Target, the sulfur reduction protein DsrE from the Asgard group: MGKIAFLLMTSPYTFQNSDTVIKLAQAALKAGHEVTGVYLYTDGVYNAVKAIKPSDDRDRNIAELFGELIEKGIPVVSCPICAQYRGVQAEEQLLNGSKFDGLGALSEFVEEADRILIFTS

Starting design, a 90-residue minibinder: GPVEAEVRRLVAAGDDAGIRRYLEEQLSKVKSAKELVGVLLIFAMLAPNAVESQHDPEEVARVIGADELVETKRHDRVYVFDVKRILKNN

Computed backbone of the complex, before any changes:
Amino acid sequence: MGKIAFLLMTSPYTFQNSDTVIKLAQAALKAGHEVTGVYLYTDGVYNAVKAIKPSDDRDRNIAELFGELIEKGIPVVSCPICAQYRGVQAEEQLLNGSKFDGLGALSEFVEEADRILIFTS
Amino acid sequence: GPVEAEVRRLVAAGDDAGIRRYLEEQLSKVKSAKELVGVLLIFAMLAPNAVESQHDPEEVARVIGADELVETKRHDRVYVFDVKRILKNN
Repeated sequence: MGKIAFLLMTSPYTFQNSDTVIKLAQAALKAGHEVTGVYLYTDGVYNAVKAIKPSDDRDRNIAELFGELIEKGIPVVSCPICAQYRGVQAEEQLLNGSKFDGLGALSEFVEEADRILIFTS
Repeated sequence: GPVEAEVRRLVAAGDDAGIRRYLEEQLSKVKSAKELVGVLLIFAMLAPNAVESQHDPEEVARVIGADELVETKRHDRVYVFDVKRILKNN
């Protein structure tokens, strides 16, 4: 059993990073590993905006997929300063069960982890 | 701070080998998860090419020990760091 932390720094739908994080987290849980948390930094904060709604309902909804990770007990935490600069001011705009917290939360995820995976542009 | 300033200087000079050496030097000095995160964020923000990224999701799945392969496009920039090895050695 291993422990994995994710740092996601890119917006949904621009790169495949969000899809990759979701798939890797799901695969890790299925393999009996733990995901200590997903920290959303810079443009990554958009991944937890609950209002995301694809124009084609056959397309995957990235926010709903992160919601599935939250339901499985994986912490999903957004940088509040990064979100403020991007117009995401209130926790009510975030997925239920997610929250704002500073880089101390990322440090806690990393401290408990064997590996950190960092997704950037 | 001085780490950020040096990374910016190396980036401006286009010194990719120097950036990689500096990252390894800074990683050898971190003593806590907080310090590790600080270093990693500077490099991820300013010098995303500093470490050879893992573009192949099957390779990433293998490195983290996941059995199920993840198929994605080759545009992913993923950096994998062994936290326990880094912090144990410091």

The site centres on a target strand, Arg115 to Phe119, which pairs with the binder's strand through backbone hydrogen bonds. On one side, binder helix 3 covers target Met9, Leu103, Leu106 and Val110. On the other, binder helices 4 and 5 meet the target helix bearing Thr20 and Leu24. All structures and binding effects here come from a model's assessment of the interface, so they are computed rather than measured.

## Round 1

Problem: On the binder's strand, valine 80 goes to glutamate and aspartate 82 to arginine. Val80 rests on target Leu117, while Asp82 grazes target Asp114 and Arg115. How does the variant fare against the start?

Solution: Far worse, by prediction, so the start remains the current lead. The model cannot place the variant reliably. A charge beside Leu117 may be costly, but either swap could be responsible.

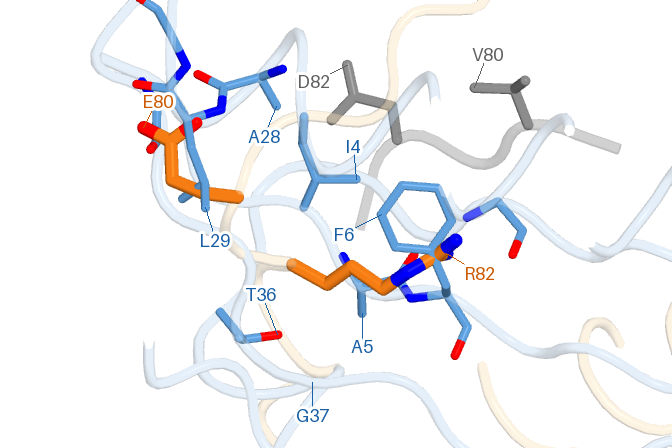
Glu80 and Arg82 overlaid on the earlier pose, with old side chains gray, new ones orange, and target residues, including His33 and Leu117, blue. In every panel, a dashed line is a polar contact in that particular model; the text follows the consensus of the predictions, so the two can differ.

## Round 2

Problem: Binder aspartate 82, at the fringe of target Asp114 and Arg115, changes to glutamate. What does this do to predicted affinity?

Solution: It lowers it. Glu82 forms a salt bridge with target Arg115, but binder Arg77 loses its backbone hydrogen bond to target Thr120 and helix 5 loses contacts, perhaps outweighing the gain.

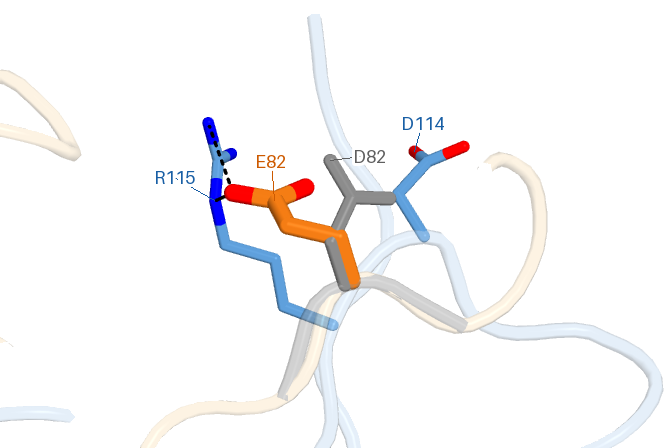
Aspartate 82 to glutamate, with target Asp114 and Arg115.

## Round 3

Problem: Binder leucine 41, against target Tyr41 and Leu103, goes to tyrosine, and valine 78, on target Phe119, to leucine. Is modelled binding tightened or loosened?

Solution: Loosened, the model suggests. Both keep their partners and Leu78 adds target Leu117, but contacts shift in the binder's helices. The extra bulk may disturb the fit.

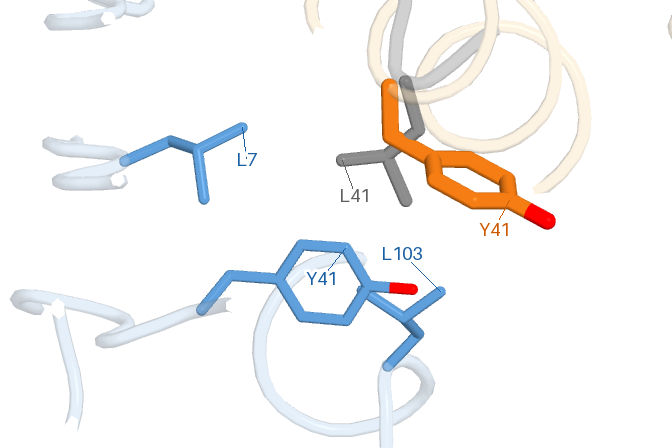
Binder leucine 41 to tyrosine, with target Leu7, Tyr41 and Leu103.

## Round 4

Problem: Lysine 34 in binder helix 3, just brushing target Ser107, changes to tyrosine. How does this compare with the current lead?

Solution: It is predicted to fare about equally. The ring settles on Ser107, but that small polar partner probably offers little.

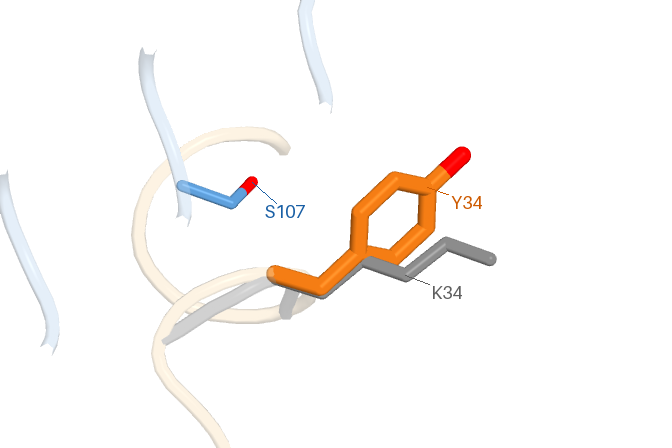
Lysine 34 to tyrosine, with target Ser107.

## Round 5

Problem: Binder leucine 41, on target Tyr41 and Leu103, goes to phenylalanine, and isoleucine 64, on target Ile4 and Leu24, to arginine. What happens to computed affinity?

Solution: It drops sharply, and no dependable binding arrangement emerges. Arginine plausibly suits that nonpolar patch poorly, although Phe41 may contribute.

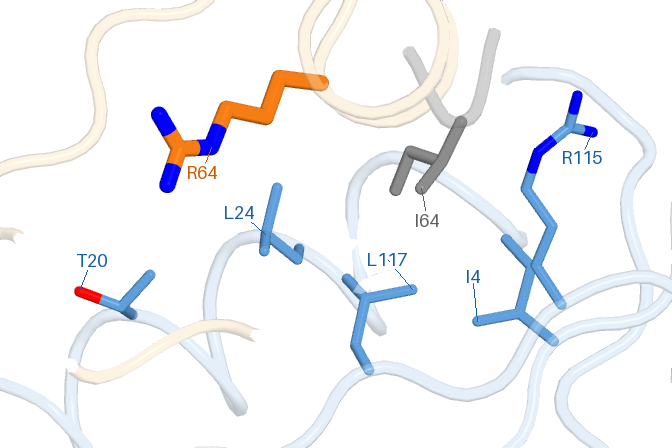
Isoleucine 64 to arginine, overlaid on the earlier pose with target Ile4 and Leu24.

## Round 6

Problem: Aspartate 76, in a binder loop skimming target Gln16, Asn17 and Thr20, changes to threonine. Does predicted binding tighten or loosen?

Solution: Seemingly neither. Thr76 leans on Asn17 while binder Val70 and Lys73 lose contacts, possibly an even trade.

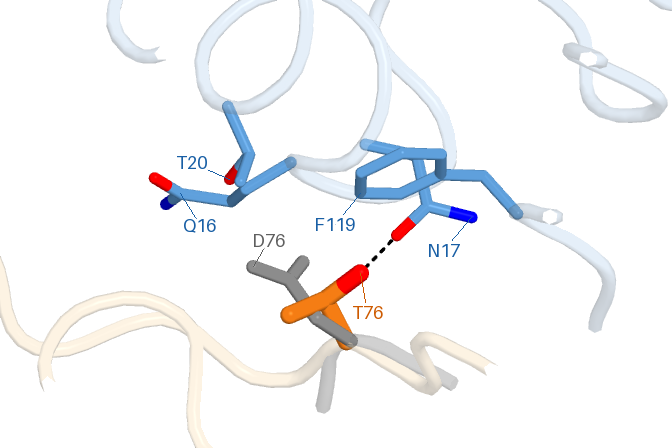
Aspartate 76 to threonine, with target Gln16, Asn17 and Thr20.

## Round 7

Problem: Binder isoleucine 64 goes to valine and arginine 77 to lysine. Ile64 touches target Ile4 and Leu24, and Arg77 hydrogen-bonds to target Thr120 and Ser121. How does the pair fare?

Solution: About as well as the lead, by prediction. Val64 keeps Ile4 and adds a backbone hydrogen bond to target His33, while Lys77 only rests on Ser121. Keeping each residue's chemical character may be enough.

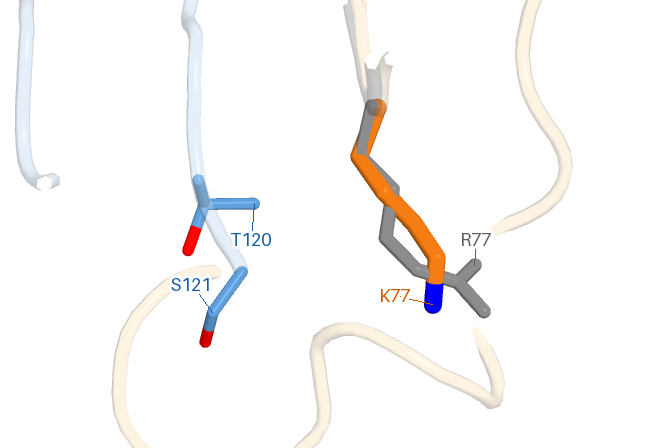
Arginine 77 to lysine, with target Thr120 and Ser121.

## Round 8

Problem: Leucine 40 in binder helix 3, lying against target Ile118, changes to tryptophan. What does that do to expected affinity?

Solution: It lowers it greatly. Trp40 still meets Ile118, but binder Met45 loses target Met9. The large indole ring may keep the helix from seating closely.

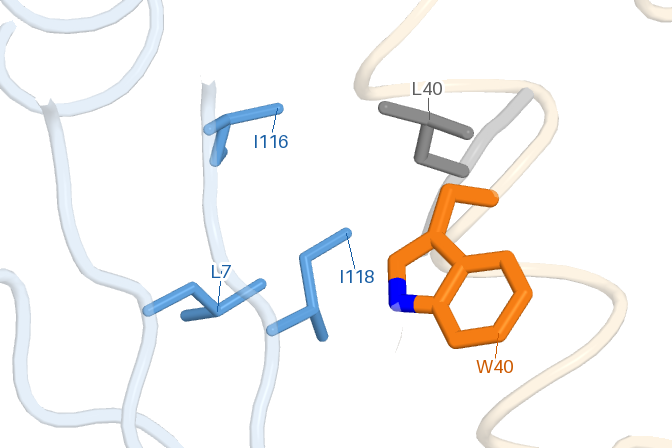
Leucine 40 to tryptophan, with target Leu7, Ile116 and Ile118.

## Round 9

Problem: Binder valine 37, on target Leu106 and Val110, goes to leucine, and arginine 77, bonded to target Thr120 and Ser121, to threonine. Is modelled binding tighter or looser?

Solution: Much looser, by the look of it. Leu37 also reaches target Ser107, while Thr77 loses the hydrogen bonds. Crowding at 37, a slacker loop or both could explain it.

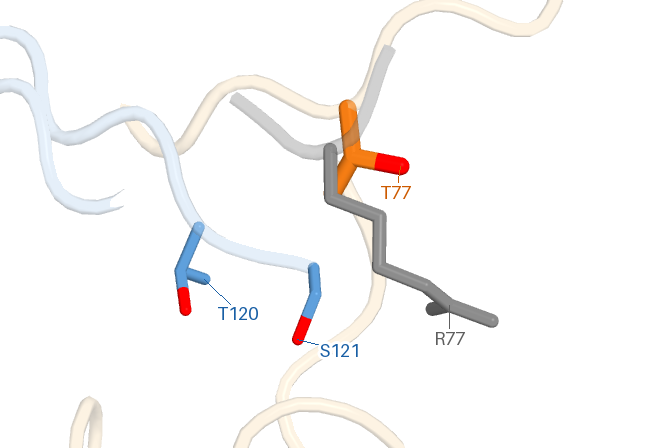
Arginine 77 to threonine, with target Thr120 and Ser121.

## Round 10

Problem: Binder glutamate 68, salt-bridged to target Lys30, goes to aspartate, and arginine 77, on target Thr120 and Ser121, to leucine. How does this variant fare?

Solution: About equally in the model, and the start still leads. The salt bridge and Arg77's bonds vanish, while binder Leu69 gains target Ala27 and Lys30. Arg77 seems replaceable, which casts suspicion on Leu37 in round 9.

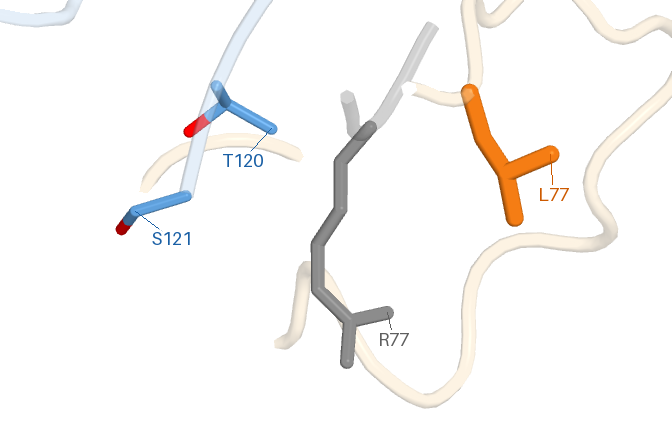
Arginine 77 to leucine, with target Thr120 and Ser121.

## Round 11

Problem: Lysine 73 in binder helix 5, touching target Gln16, changes to leucine. What is the effect on predicted affinity?

Solution: It rises greatly, and Leu73 is carried forward. The leucine meets target Leu24, binder Leu69 gains target Lys23 and Leu24, and binder Ile64 gains target Ala28. A nonpolar side chain probably helps these helices settle together.

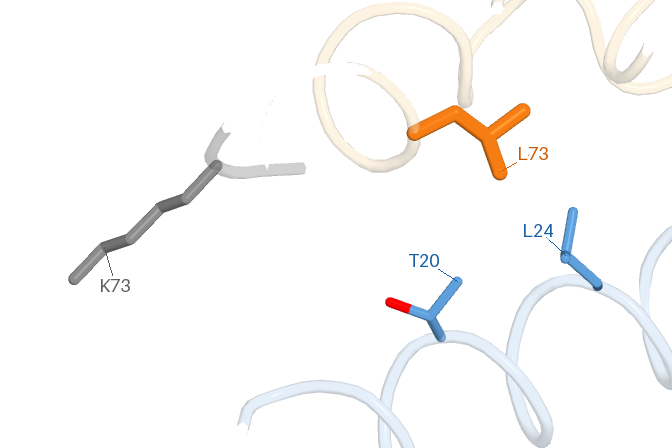
Lysine 73 to leucine, with target Thr20 and Leu24 and the old binder overlaid on the new pose.

## Round 12

Problem: Binder valine 63 goes to glutamate and aspartate 76 to glutamine. In the current lead, Val63 contacts target His33 and Arg115, and Asp76 contacts target Asn17 and Thr20. Is computed binding tightened or loosened?

Solution: Tightened, it appears, and both swaps join the lead. Glu63 forms a salt bridge with Arg115, while Gln76 keeps its predecessor's contacts, including a hydrogen bond to Thr20. The charge pairing is a plausible cause, but neither swap is tested alone.

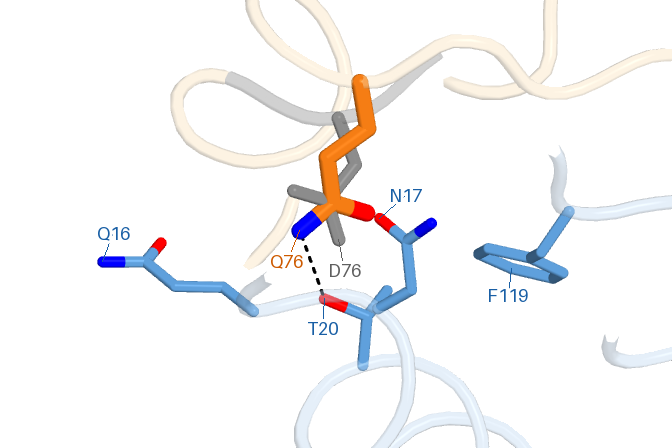
Aspartate 76 to glutamine, with target Asn17 and Thr20.

## Round 13

Problem: Tyrosine 79 on the binder's strand, against target Ile118 and Thr120, changes to histidine. How does it fare beside the lead?

Solution: About equally, by prediction, so Tyr79 stays. His79 loses Thr120 but keeps the packing and backbone bond with Ile118, which likely matter more.

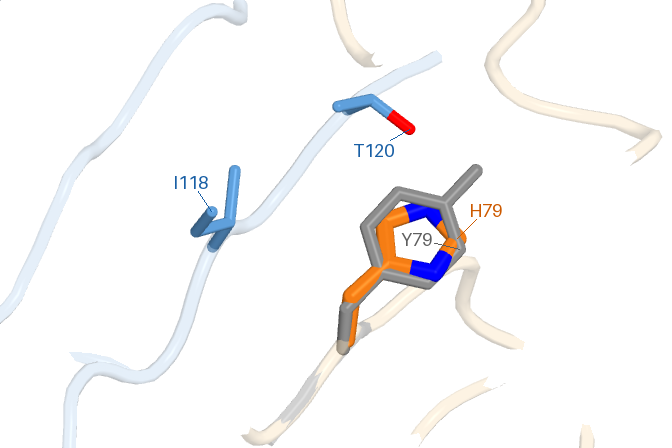
Tyrosine 79 to histidine, with target Ile118 and Thr120.

## Round 14

Problem: Binder glutamine 76, touching target Asn17 and hydrogen-bonded to target Thr20, changes to methionine. What happens to modelled affinity?

Solution: It holds steady, and Gln76 stays. Met76 gives up the hydrogen bond but spreads onto target Gln16 and Phe119, which may compensate.

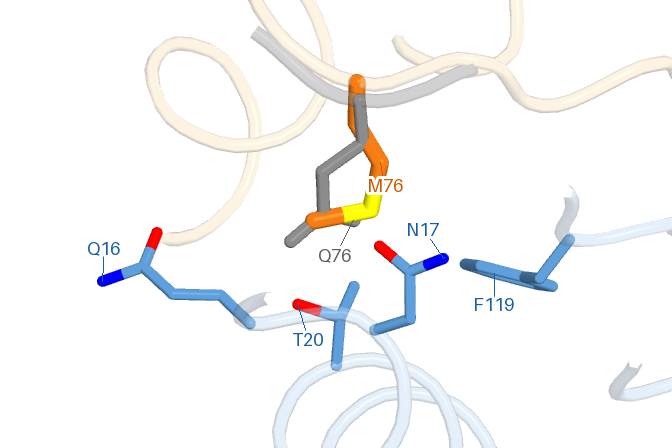
Glutamine 76 to methionine, with target Gln16, Asn17, Thr20 and Phe119.

## Round 15

Problem: Alanine 44 in binder helix 3, sitting on target Met9, changes to tyrosine. Does predicted binding tighten or loosen?

Solution: It appears to loosen. Tyr44 meets target Ile118 instead, binder Tyr79 loses its packing there, and binder Leu41 leaves target Leu7. The ring probably crowds its neighbours.

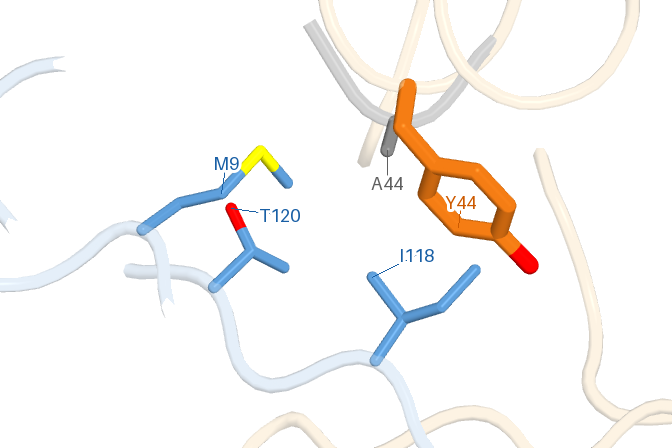
Alanine 44 to tyrosine, with target Met9, Ile118 and Thr120.

## Round 16

Problem: Binder valine 83 changes to leucine. Val83 nestles against target Val110 and Asp114 to Ile116, with a backbone bond to Asp114. How does the variant fare?

Solution: Worse, in the prediction. Leu83 keeps all of these and adds target Ala113, so the contacts do not explain the decline.

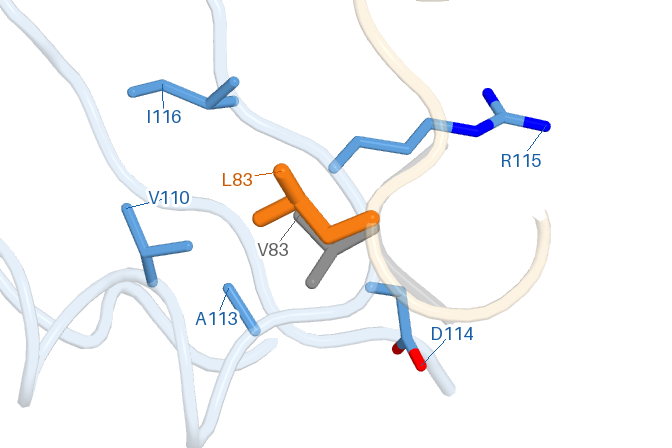
Valine 83 to leucine, with target Val110 and Ala113 to Ile116.

## Round 17

Problem: Binder valine 78, on target Phe119, goes to lysine, and valine 80, on target Arg115 and Leu117, to isoleucine. What does this do to computed affinity?

Solution: It lowers it. Lys78 keeps Phe119, but Ile80 holds only Leu117, and helix 3 loses contacts. Compact valines may fit this face better, though the swaps cannot be separated.

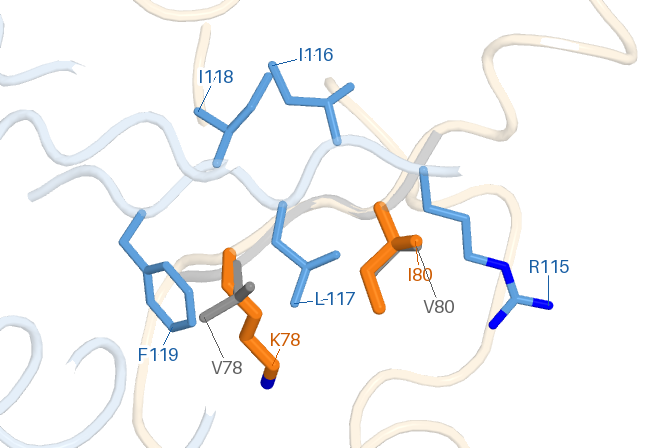
Valine 78 to lysine and valine 80 to isoleucine, with target Arg115 to Phe119.

## Round 18

Problem: Binder aspartate 82, grazing target Asp114 and Arg115, goes to leucine, and valine 83, on target Val110 and Asp114 to Ile116, to tyrosine. Is expected binding tighter or looser?

Solution: Seemingly neither, so the lead stands. Leu82 stays peripheral, while Tyr83 lies on target Val110 and Glu111 and loses the backbone bond. The contacts leave it unclear why this pair is tolerated when Leu83 is not.

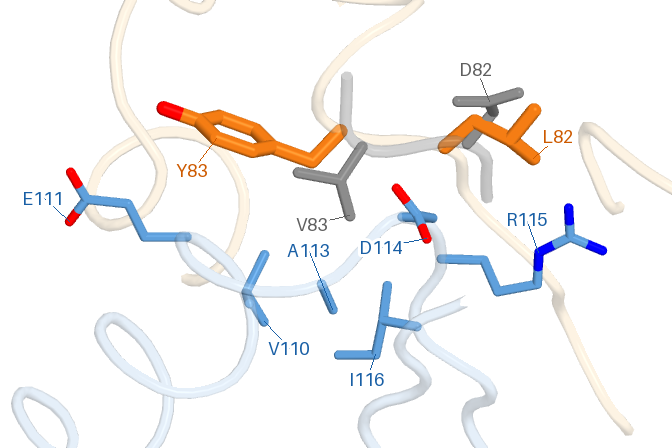
Aspartate 82 to leucine and valine 83 to tyrosine, with target Val110, Glu111 and Asp114.

## Round 19

Problem: Binder leucine 73, now against target Thr20 and Phe119, changes back to lysine. How does it fare against the current lead?

Solution: Far worse, by prediction. Lys73 trades that packing for a backbone hydrogen bond with target Gln16, and binder Ile64 loses target Ala27. As in round 11, this position seems to prefer a nonpolar side chain.

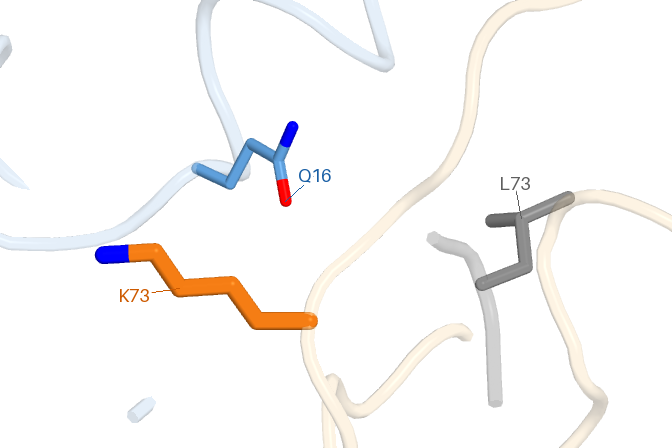
Leucine 73 to lysine, with target Gln16 and the old binder overlaid on the new pose.

## The design and its target

The best design overall: GPVEAEVRRLVAAGDDAGIRRYLEEQLSKVKSAKELVGVLLIFAMLAPNAVESQHDPEEVAREIGADELVETLRHQRVYVFDVKRILKNN

It carries valine 63 to glutamate, lysine 73 to leucine and aspartate 76 to glutamine. It is predicted to bind far better than the start, with a confidently modelled interface.

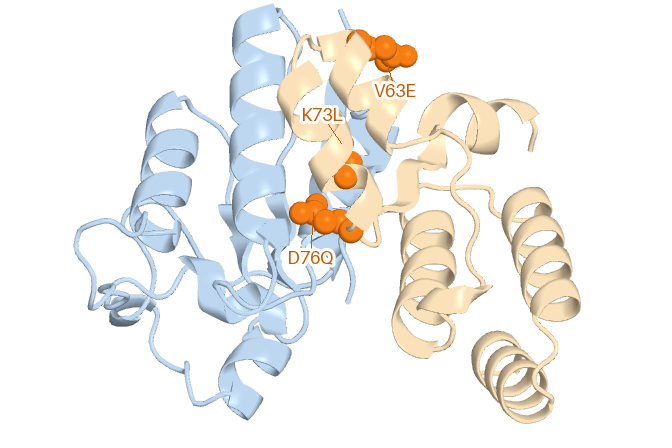
The final complex, with the target pale blue, the binder pale orange and side chains changed from the start as orange spheres.

The predictions favor a binder strand that pairs with target Ile116 and Ile118 through the backbones of positions 81 and 79, with compact valines at 78, 80 and 83. Their clearest preference is leucine over lysine at binder position 73, near target Thr20 and Phe119. They also favor a nonpolar residue at 64, and Glu63, facing target Arg115, together with Gln76.

On binder helix 3, they favor modest nonpolar side chains: Val37, Leu40, Leu41 and Ala44. Binder positions 34, 76 and 79 accept some variety, as does 77 in some pairings. The predictions disfavor large rings at 40 and 44 and, less certainly because those swaps come in pairs, rings at 41 and charges at 64, 78 and 80. An added contact, even a salt bridge, does not by itself mean better predicted binding.